# A nanobody against the Flexistipes DUF493 protein

A leucine in a short helix near the N terminus is the landmark of this site on the DUF493 domain-containing protein from Flexistipes. The starting nanobody surrounded it with CDR and framework residues, and also reached neighbouring strands and a second helix. All structures and binding outcomes here were computed, and none was tested by experiment.

Target sequence: MANRFDELMEFPSIYTFKIIGKNSGTFKKDVQNLKTEDREWEQTEALSKGDNYISFRLTTVIENSDELEYFYRHISKIRDLHFYV

Starting nanobody: QVQLQESGGGLVQTGGSLRLSCKASGRTSGILLVAWSRQAPGKQREFVASILVGLGSTYYSGSVKGRFTVSRDNAKETVYLQMNDLKPEDSAVYYCAAIARRPGSSSGIFETYWGRGTQVTVSS

Predicted complex (target, then binder):
Amino acid sequence: MANRFDELMEFPSIYTFKIIGKNSGTFKKDVQNLKTEDREWEQTEALSKGDNYISFRLTTVIENSDELEYFYRHISKIRDLHFYV
Amino acid sequence: QVQLQESGGGLVQTGGSLRLSCKASGRTSGILLVAWSRQAPGKQREFVASILVGLGSTYYSGSVKGRFTVSRDNAKETVYLQMNDLKPEDSAVYYCAAIARRPGSSSGIFETYWGRGTQVTVSS
């Protein structure tokens, strides 16, 4: 039915995910695998805490609330994930 | 558990301004997004504006864009809605809502919390 975001956003929206994890090949690979090929993505990166952690900002157009929930669900499964916003 | 308390509603003339506040308390560390919605009598509740807590990104419905501004004061756990150039069609009960991760959950499970609402009445 309606999801958590339906009443609290309008779509389409330009949306940015911030994903922070260990500076590892595993984490970076899982983040890249989030980027579906059916749309354009912008990505920026930053290192922190003596290069032990990396943050990614992934920006795309989100067409509806189901897409937003899809991405958050997949983000929550990323290996070596520390935090997301 | 998150508790939300709206304040700042009232009676204002067309063209006037009001600032609404939404203070969050309880387990606020998991809040992802805070939003304002409104409901006029006989109408469905509609989205007004929202802010992502972590990034500060803001979103607006087309009906309020350019007139309303959502912002957050992290130190006070408070989100504001600055409403300028108010019109009679802006009259409604304004609700604050938050989407939050459940404590200790990494599975992407979110809960929605709603405030009790604050009345805004714009007179001609």
């Amino acid at each position: 039915m309606a999801n958590r975001f339906d009443e609290l956003m309008e779509f389409p929206s330009i949306y940015t995910f911030k994903i922070i994890g260990k500076n590892s090949g595993t984490f970076k690979k899982d983040v890249q695998n989030l980027k579906t090929e059916d749309r354009e993505w912008e990505q920026t990166e930053a290192l922190s805490k003596g290069d032990n952690y990396i943050s990614f900002r992934l920006t795309t157009v989100i067409e509806n609330s189901d897409e937003l929930e899809y991405f958050y669900r997949h983000i929550s499964k990323i290996r070596d994930l520390h935090f997301y916003v | 558990q998150v508790q939300l308390q709206e304040s700042g509603g009232g009676l204002v003339q067309t063209g006037g301004s009001l600032r609404l506040s939404c203070k969050a308390s309880g387990r606020t560390s998991g809040i992802l997004l805070v939003a304002w919605s409104r409901q006029a009598p006989g109408k469905q509740r509609e989205f007004v504006a929202s802010i992502l807590v972590g990034l500060g990104s803001t979103y607006y419905s087309g009906s309020v864009k350019g007139r309303f501004t959502v912002s957050r004061d992290n130190a006070k756990e408070t989100v504001y809605l600055q409403m300028n150039d108010l019109k009679p069609e802006d009259s409604a009960v304004y609700y604050c809502a938050a989407i939050a991760r459940r404590p200790g959950s990494s599975s992407g499970i979110f809960e929605t919390y709603w405030g009790r609402g604050t009345q805004v009445t714009v007179s001609s």

Numbering runs sequentially along each chain and follows no antibody scheme. All replacements were in the binder, and each mutant was built on and compared with the best design so far.

## CDR1, CDR2 and the target's strands

The L32->M/E111->Y mutant's predicted affinity for the target decreased. In CDR1, L32 had nestled against target F5, Y72 and V85, whereas methionine kept only Y72. In CDR3, E111 had grazed target R4, and tyrosine found no lasting partner. A branched leucine may fill this hydrophobic patch better than a flexible methionine, though either replacement could have contributed. Both were dropped.

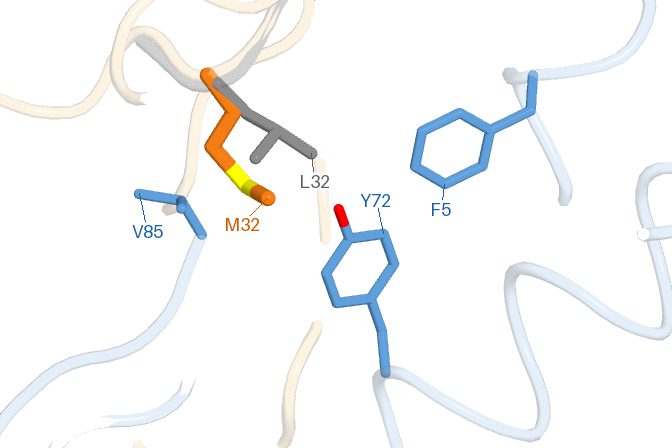
L32->M beside target F5, Y72 and V85, with the old side chain in gray, the new one in orange and target residues in blue. Each close-up shows one of several predicted models, with close polar atoms joined by dashes; the text counts only contacts that most of the models share.

According to the prediction, L55->Y/F110->Y made the binder much worse at holding the target. L55 in CDR2 had rested on target T16, K18 and V85. F110 in CDR3 had met target Y72 and Y84, with its backbone hydrogen-bonded to target R4. The mutant could not be placed reliably, so its contacts were unknown. Extra bulk at 55 or a buried hydroxyl at 110 might have been responsible.

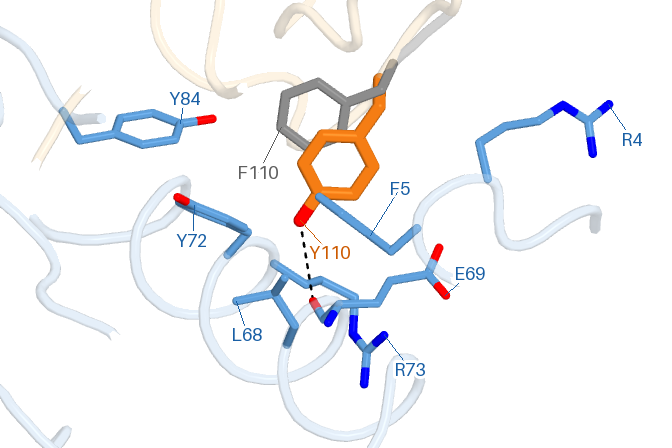
F110->Y among target R4, F5, Y72 and Y84.

The computed annotation for L52->M/Y59->F was strongly affinity-reducing. Within CDR2, L52 had touched target Y15, while Y59 had lain against target M9 and Y15 and hydrogen-bonded to the backbone of target I14. No dependable complex emerged. Phenylalanine lacks the hydroxyl for that bond, a plausible cost that could not be separated from the change at 52.

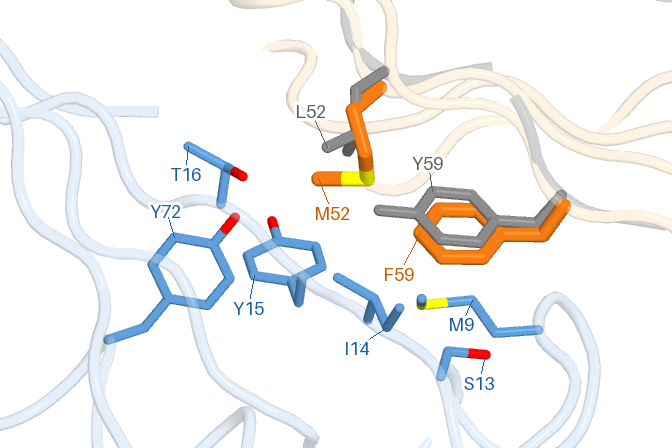
L52->M and Y59->F near target M9, I14 and Y15.

Introduced into this binder, L32->I/S50->D was a major setback for predicted binding. L32 had contacted target F5, Y72 and V85, and S50 in CDR2 had hydrogen-bonded to the backbone of target L8, the landmark leucine. The mutant's position was uncertain. Aspartate cannot ordinarily donate a hydrogen bond to a backbone carbonyl, and isoleucine's earlier branch may have fitted the patch less well.

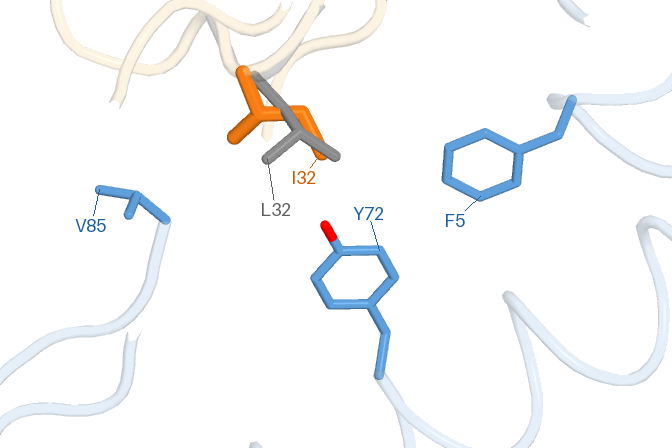
L32->I, laid onto the earlier design's pose, with target F5, Y72 and V85.

The L33->V/L55->K mutant's modelled affinity fell sharply. L33 in CDR1 had covered target L8 and M9, and L55 had sat on target T16, K18 and V85. With no trustworthy pose, any explanation was tentative: valine has less reach, and lysine would bring a positive charge close to target K18. The starting nanobody remained the best design so far.

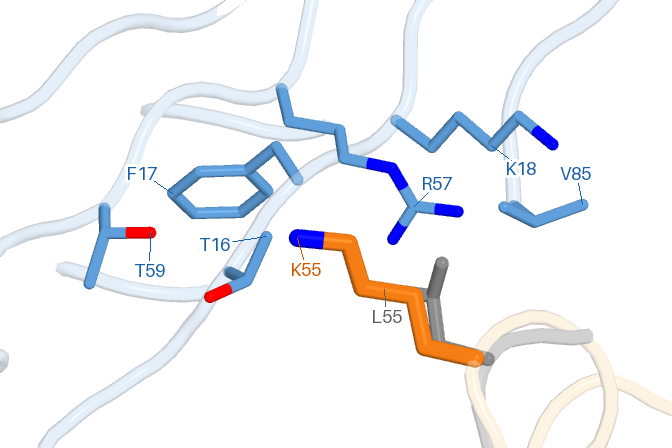
L55->K, laid onto the earlier design's pose, near target T16, K18, R57 and V85.

## The two helices and the rim

According to the prediction, L33->M/S107->P made the binder better at holding the target. M33 kept the leucine's contact with target L8 but gave up target M9, and binder A97 also lost touch with L8. In CDR3, S107 had only brushed target S76, whereas proline settled against target S76 and K77. Proline may have stiffened the loop while adding contact surface, but neither replacement was tested alone. Both were carried forward.

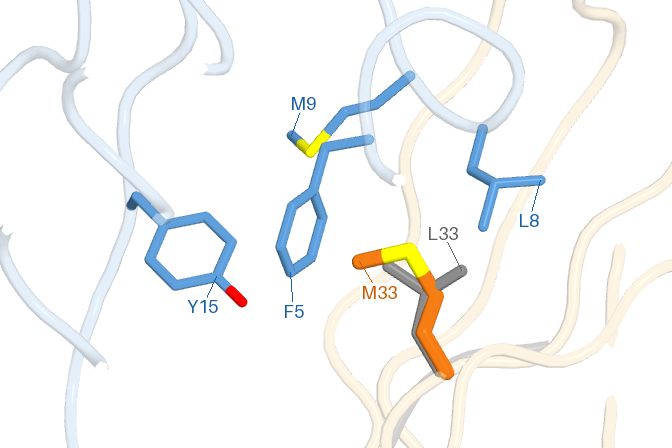
L33->M beside target F5, L8, M9 and Y15.

The computed annotation for G30->S/S57->N/R101->K was affinity-enhancing. Position 30 in CDR1 had no persistent target contact before or after. In CDR2, N57 came lightly against target T16, where serine had found no regular partner. In CDR3, K101 did what arginine had done, lying against target Y84 and hydrogen-bonding to its backbone. These small differences did not explain the gain. The triple mutant became the best design so far.

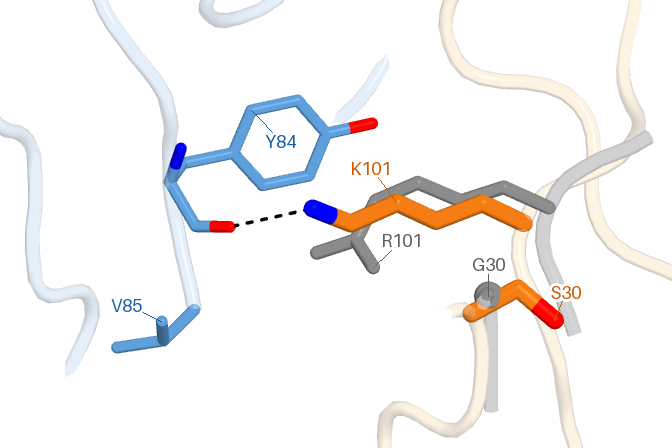
R101->K and G30->S, shown with target Y84 and V85.

## The aromatic contacts

Introduced into this binder, Y59->L/F110->Y was a severe setback for predicted binding. Y59 had spanned target M9, S13 and Y15 while bonding to the backbone of target I14, and F110 had been lodged among target F5, Y72 and Y84. No convincing arrangement was found for the mutant. Leucine removed both ring and hydroxyl at 59, while tyrosine again added a polar group to an aromatic cluster at 110. Either could have been costly.

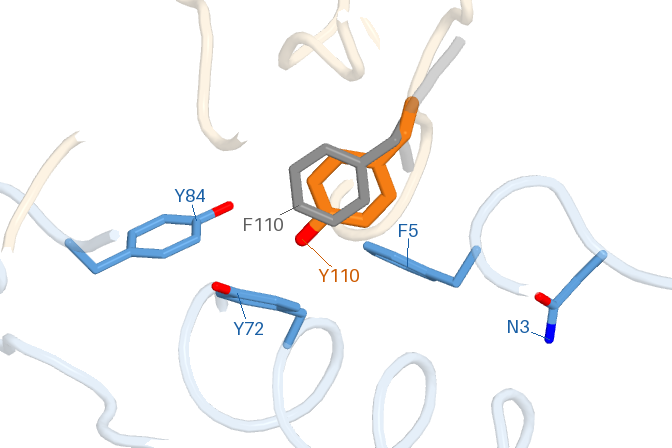
F110->Y with target N3, F5, Y72 and Y84.

The L52->F/G108->E mutant's predicted affinity decreased greatly. Locally, both new side chains gained contacts. F52 kept target Y15 and added target M9. In CDR3, G108 had skimmed target Y72, R73, S76 and Y84, whereas glutamate pressed against S76 and hydrogen-bonded to Y84.

Elsewhere, however, binder L32 lost target V85, K101 lost its bond to the backbone of target Y84, and F110 lost target F5. The larger side chains probably shifted the binder away from established contacts, and neither was kept.

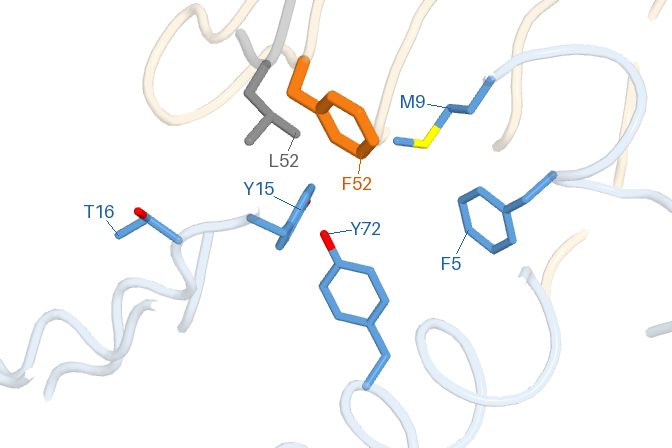
L52->F near target F5, M9 and Y15.

According to the prediction, L32->Y/F110->V left the binder far worse at holding the target. L32 and F110 had shared target F5 and Y72, with L32 also reaching target V85 and F110 reaching target Y84. The mutant had no well-defined placement. Tyrosine may have crowded one side of this patch while valine left a gap on the other.

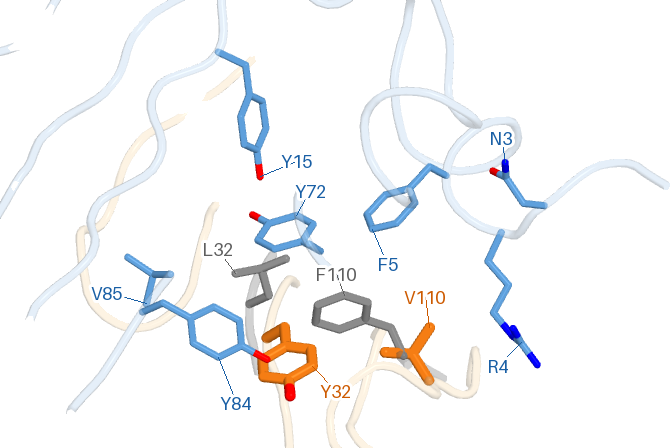
L32->Y and F110->V around target F5, Y72, Y84 and V85.

The computed annotation for Y59->S/G108->D was heavily affinity-reducing. Y59 had contacted target M9, S13, Y15 and the I14 backbone, while G108 had passed close to target Y72, R73, S76 and Y84. The complex could not be modelled with confidence. Serine has a hydroxyl but probably could not reach as far as tyrosine. Aspartate, like glutamate before it, added bulk and charge where there may have been room only for glycine.

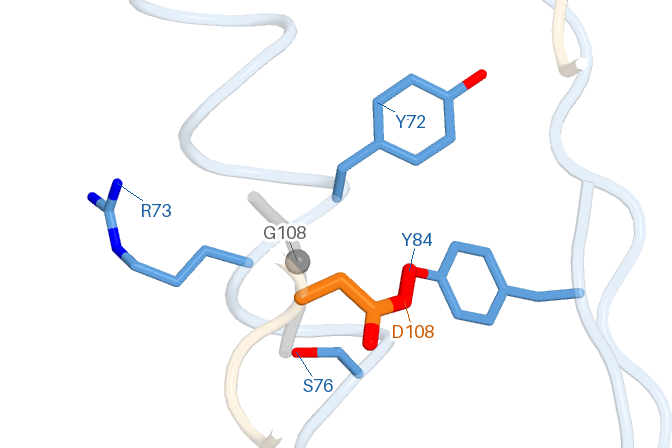
G108->D beside target Y72, R73, S76 and Y84.

## Around target L8 and V85

Introduced into this binder, S50->A/I99->N was a large setback for predicted binding. S50 had supplied the hydrogen bond to the backbone of target L8, and I99 in CDR3 had leaned on target F5 and L8. The mutant's binding mode was unresolved. Alanine's side chain cannot make that bond, and asparagine would place a polar amide against hydrophobic residues.

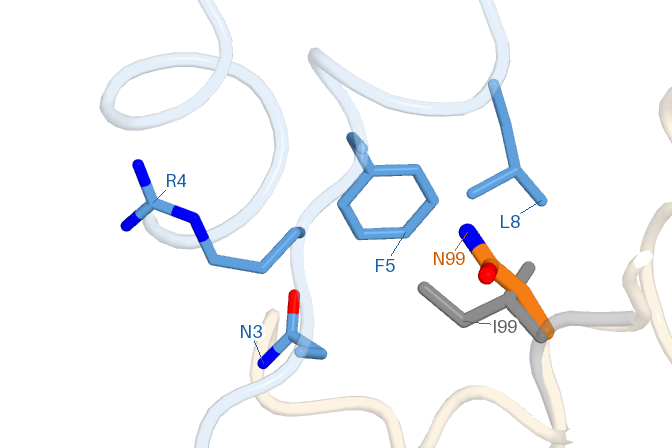
I99->N, laid onto the earlier design's pose, near target F5 and L8.

The G54->V/I99->A mutant's predicted affinity increased. In CDR2, valine turned a glancing contact with target V85 into a close hydrophobic one. A99 only brushed target F5 and L8, which isoleucine had touched firmly. The backbone of binder G108 gained a hydrogen bond to target Y84, and binder T112 reached target L8. Meanwhile, binder S37 lost its bond to the backbone of target E7, Y59 lost target Y15, and F110 lost target Y84.

The smaller residue at 99 may have let CDR3 settle differently, although its share of the gain could not be separated from valine's. A large side chain was evidently not required there, so the preceding mutant's trouble more likely came from polarity at 99 or the loss of S50. Both replacements were carried forward.

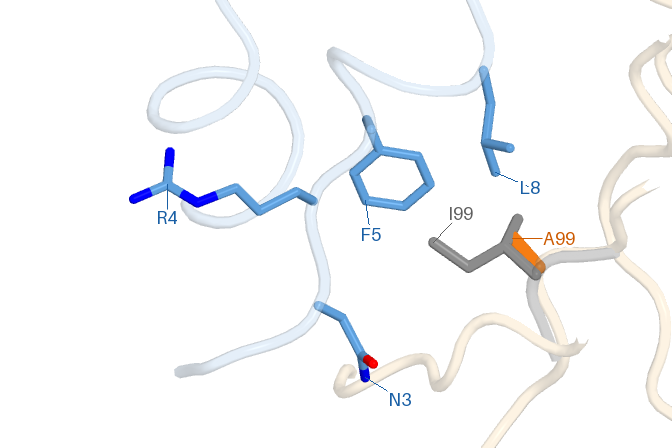
I99->A beside target R4, F5 and L8.

According to the prediction, A35->I/S50->F/R102->K made the binder much worse at holding the target. A35 in CDR1 had touched target L8, S50 had bonded to its backbone, and R102 in CDR3 had grazed target M1. No reliable pose was obtained. The larger residues at 35 and 50 may have crowded the space for L8, and phenylalanine could not replace serine's hydrogen bond.

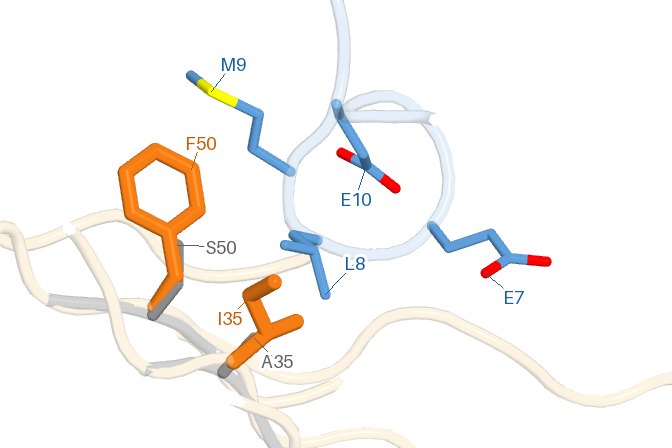
A35->I and S50->F, laid onto the earlier design's pose, with target E7, L8, M9 and E10.

The computed annotation for A35->R/L55->Y was strongly affinity-reducing. A35 had sat against target L8, and L55 against target T16 and K18. The mutant could not be positioned with any certainty. Arginine would put a long, charged side chain into a snug hydrophobic spot, while tyrosine may again have been too bulky for the strand surface.

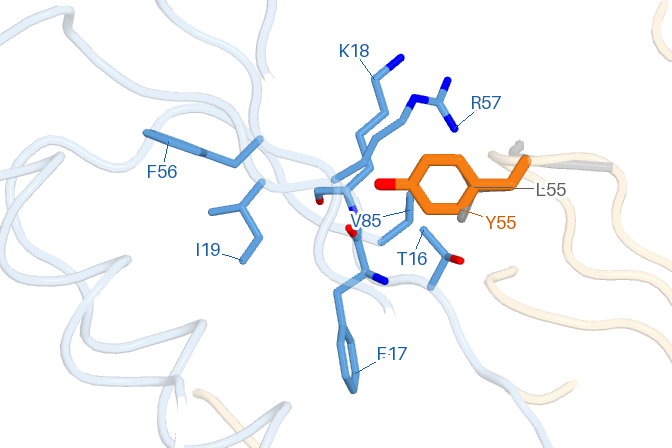
L55->Y, laid onto the earlier design's pose, near target T16, K18 and V85.

Introduced into this binder, L52->D/A98->R/E111->I was a serious setback for predicted binding. L52 had rested against target Y15, while A98 and E111 in CDR3 had no sustained target contact. No credible complex resulted. Aspartate would swap a nonpolar contact for a charge, though the other replacements might also have disturbed the shape of CDR3.

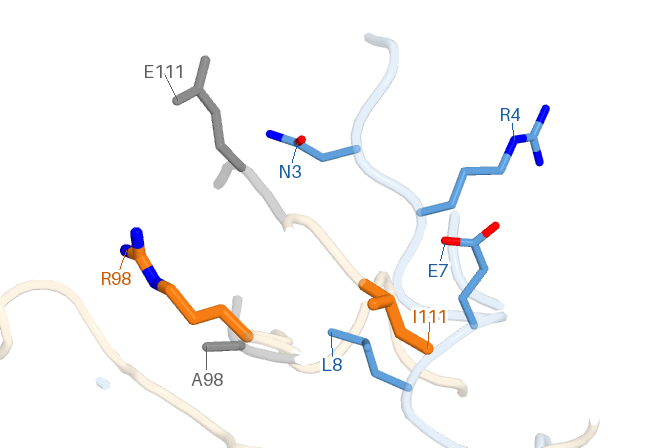
A98->R and E111->I, laid onto the earlier design's pose, with target N3, R4, E7 and L8.

## The assembled interface

The best design overall carried G30->S/L33->M/G54->V/S57->N/I99->A/R101->K/S107->P. It was predicted to bind far better than the starting nanobody, and its interface was modelled with confidence.

Best design: QVQLQESGGGLVQTGGSLRLSCKASGRTSSILMVAWSRQAPGKQREFVASILVVLGNTYYSGSVKGRFTVSRDNAKETVYLQMNDLKPEDSAVYYCAAAAKRPGSSPGIFETYWGRGTQVTVSS

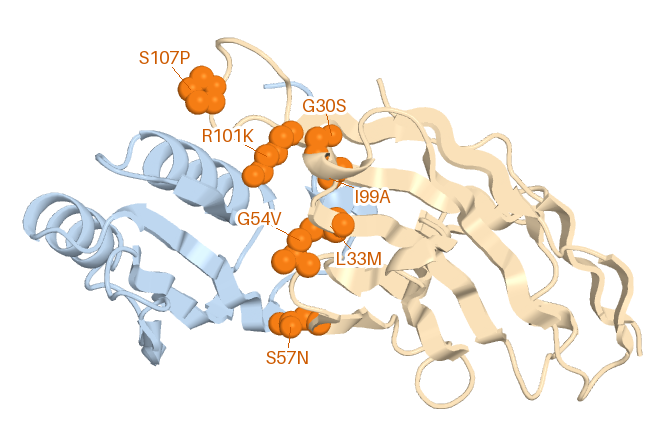
The whole final complex, with the target in pale blue, the binder in pale orange and side chains that differ from the start as orange spheres.

Every mutant combined replacements, so preferences at single positions are inferences. Around target L8, the predictions favored a close-fitting enclosure of binder M33, A35, F47 and T112, with S50 bonding to the target backbone and W114 against target E7. Target F5, Y72 and V85 suited hydrophobic partners: leucine at binder position 32, valine at 54 and phenylalanine at 110, with a small alanine nearby at 99.

Along the target's strands, the predictions favored leucines at binder positions 52 and 55, tyrosine at 59 to reach the I14 backbone, and lysine at 101 to bond to the Y84 backbone. Beside target S76 and Y84, they favored proline at 107 and glycine at 108, both hydrogen-bonding through their backbones.

They weighed against extra bulk or charge at binder positions 35, 52, 55 and 108, a hydroxyl added to F110, and the loss of the hydroxyls of S50 or Y59. New local contacts were also a poor trade when established ones around target F5, Y84 and V85 were lost together.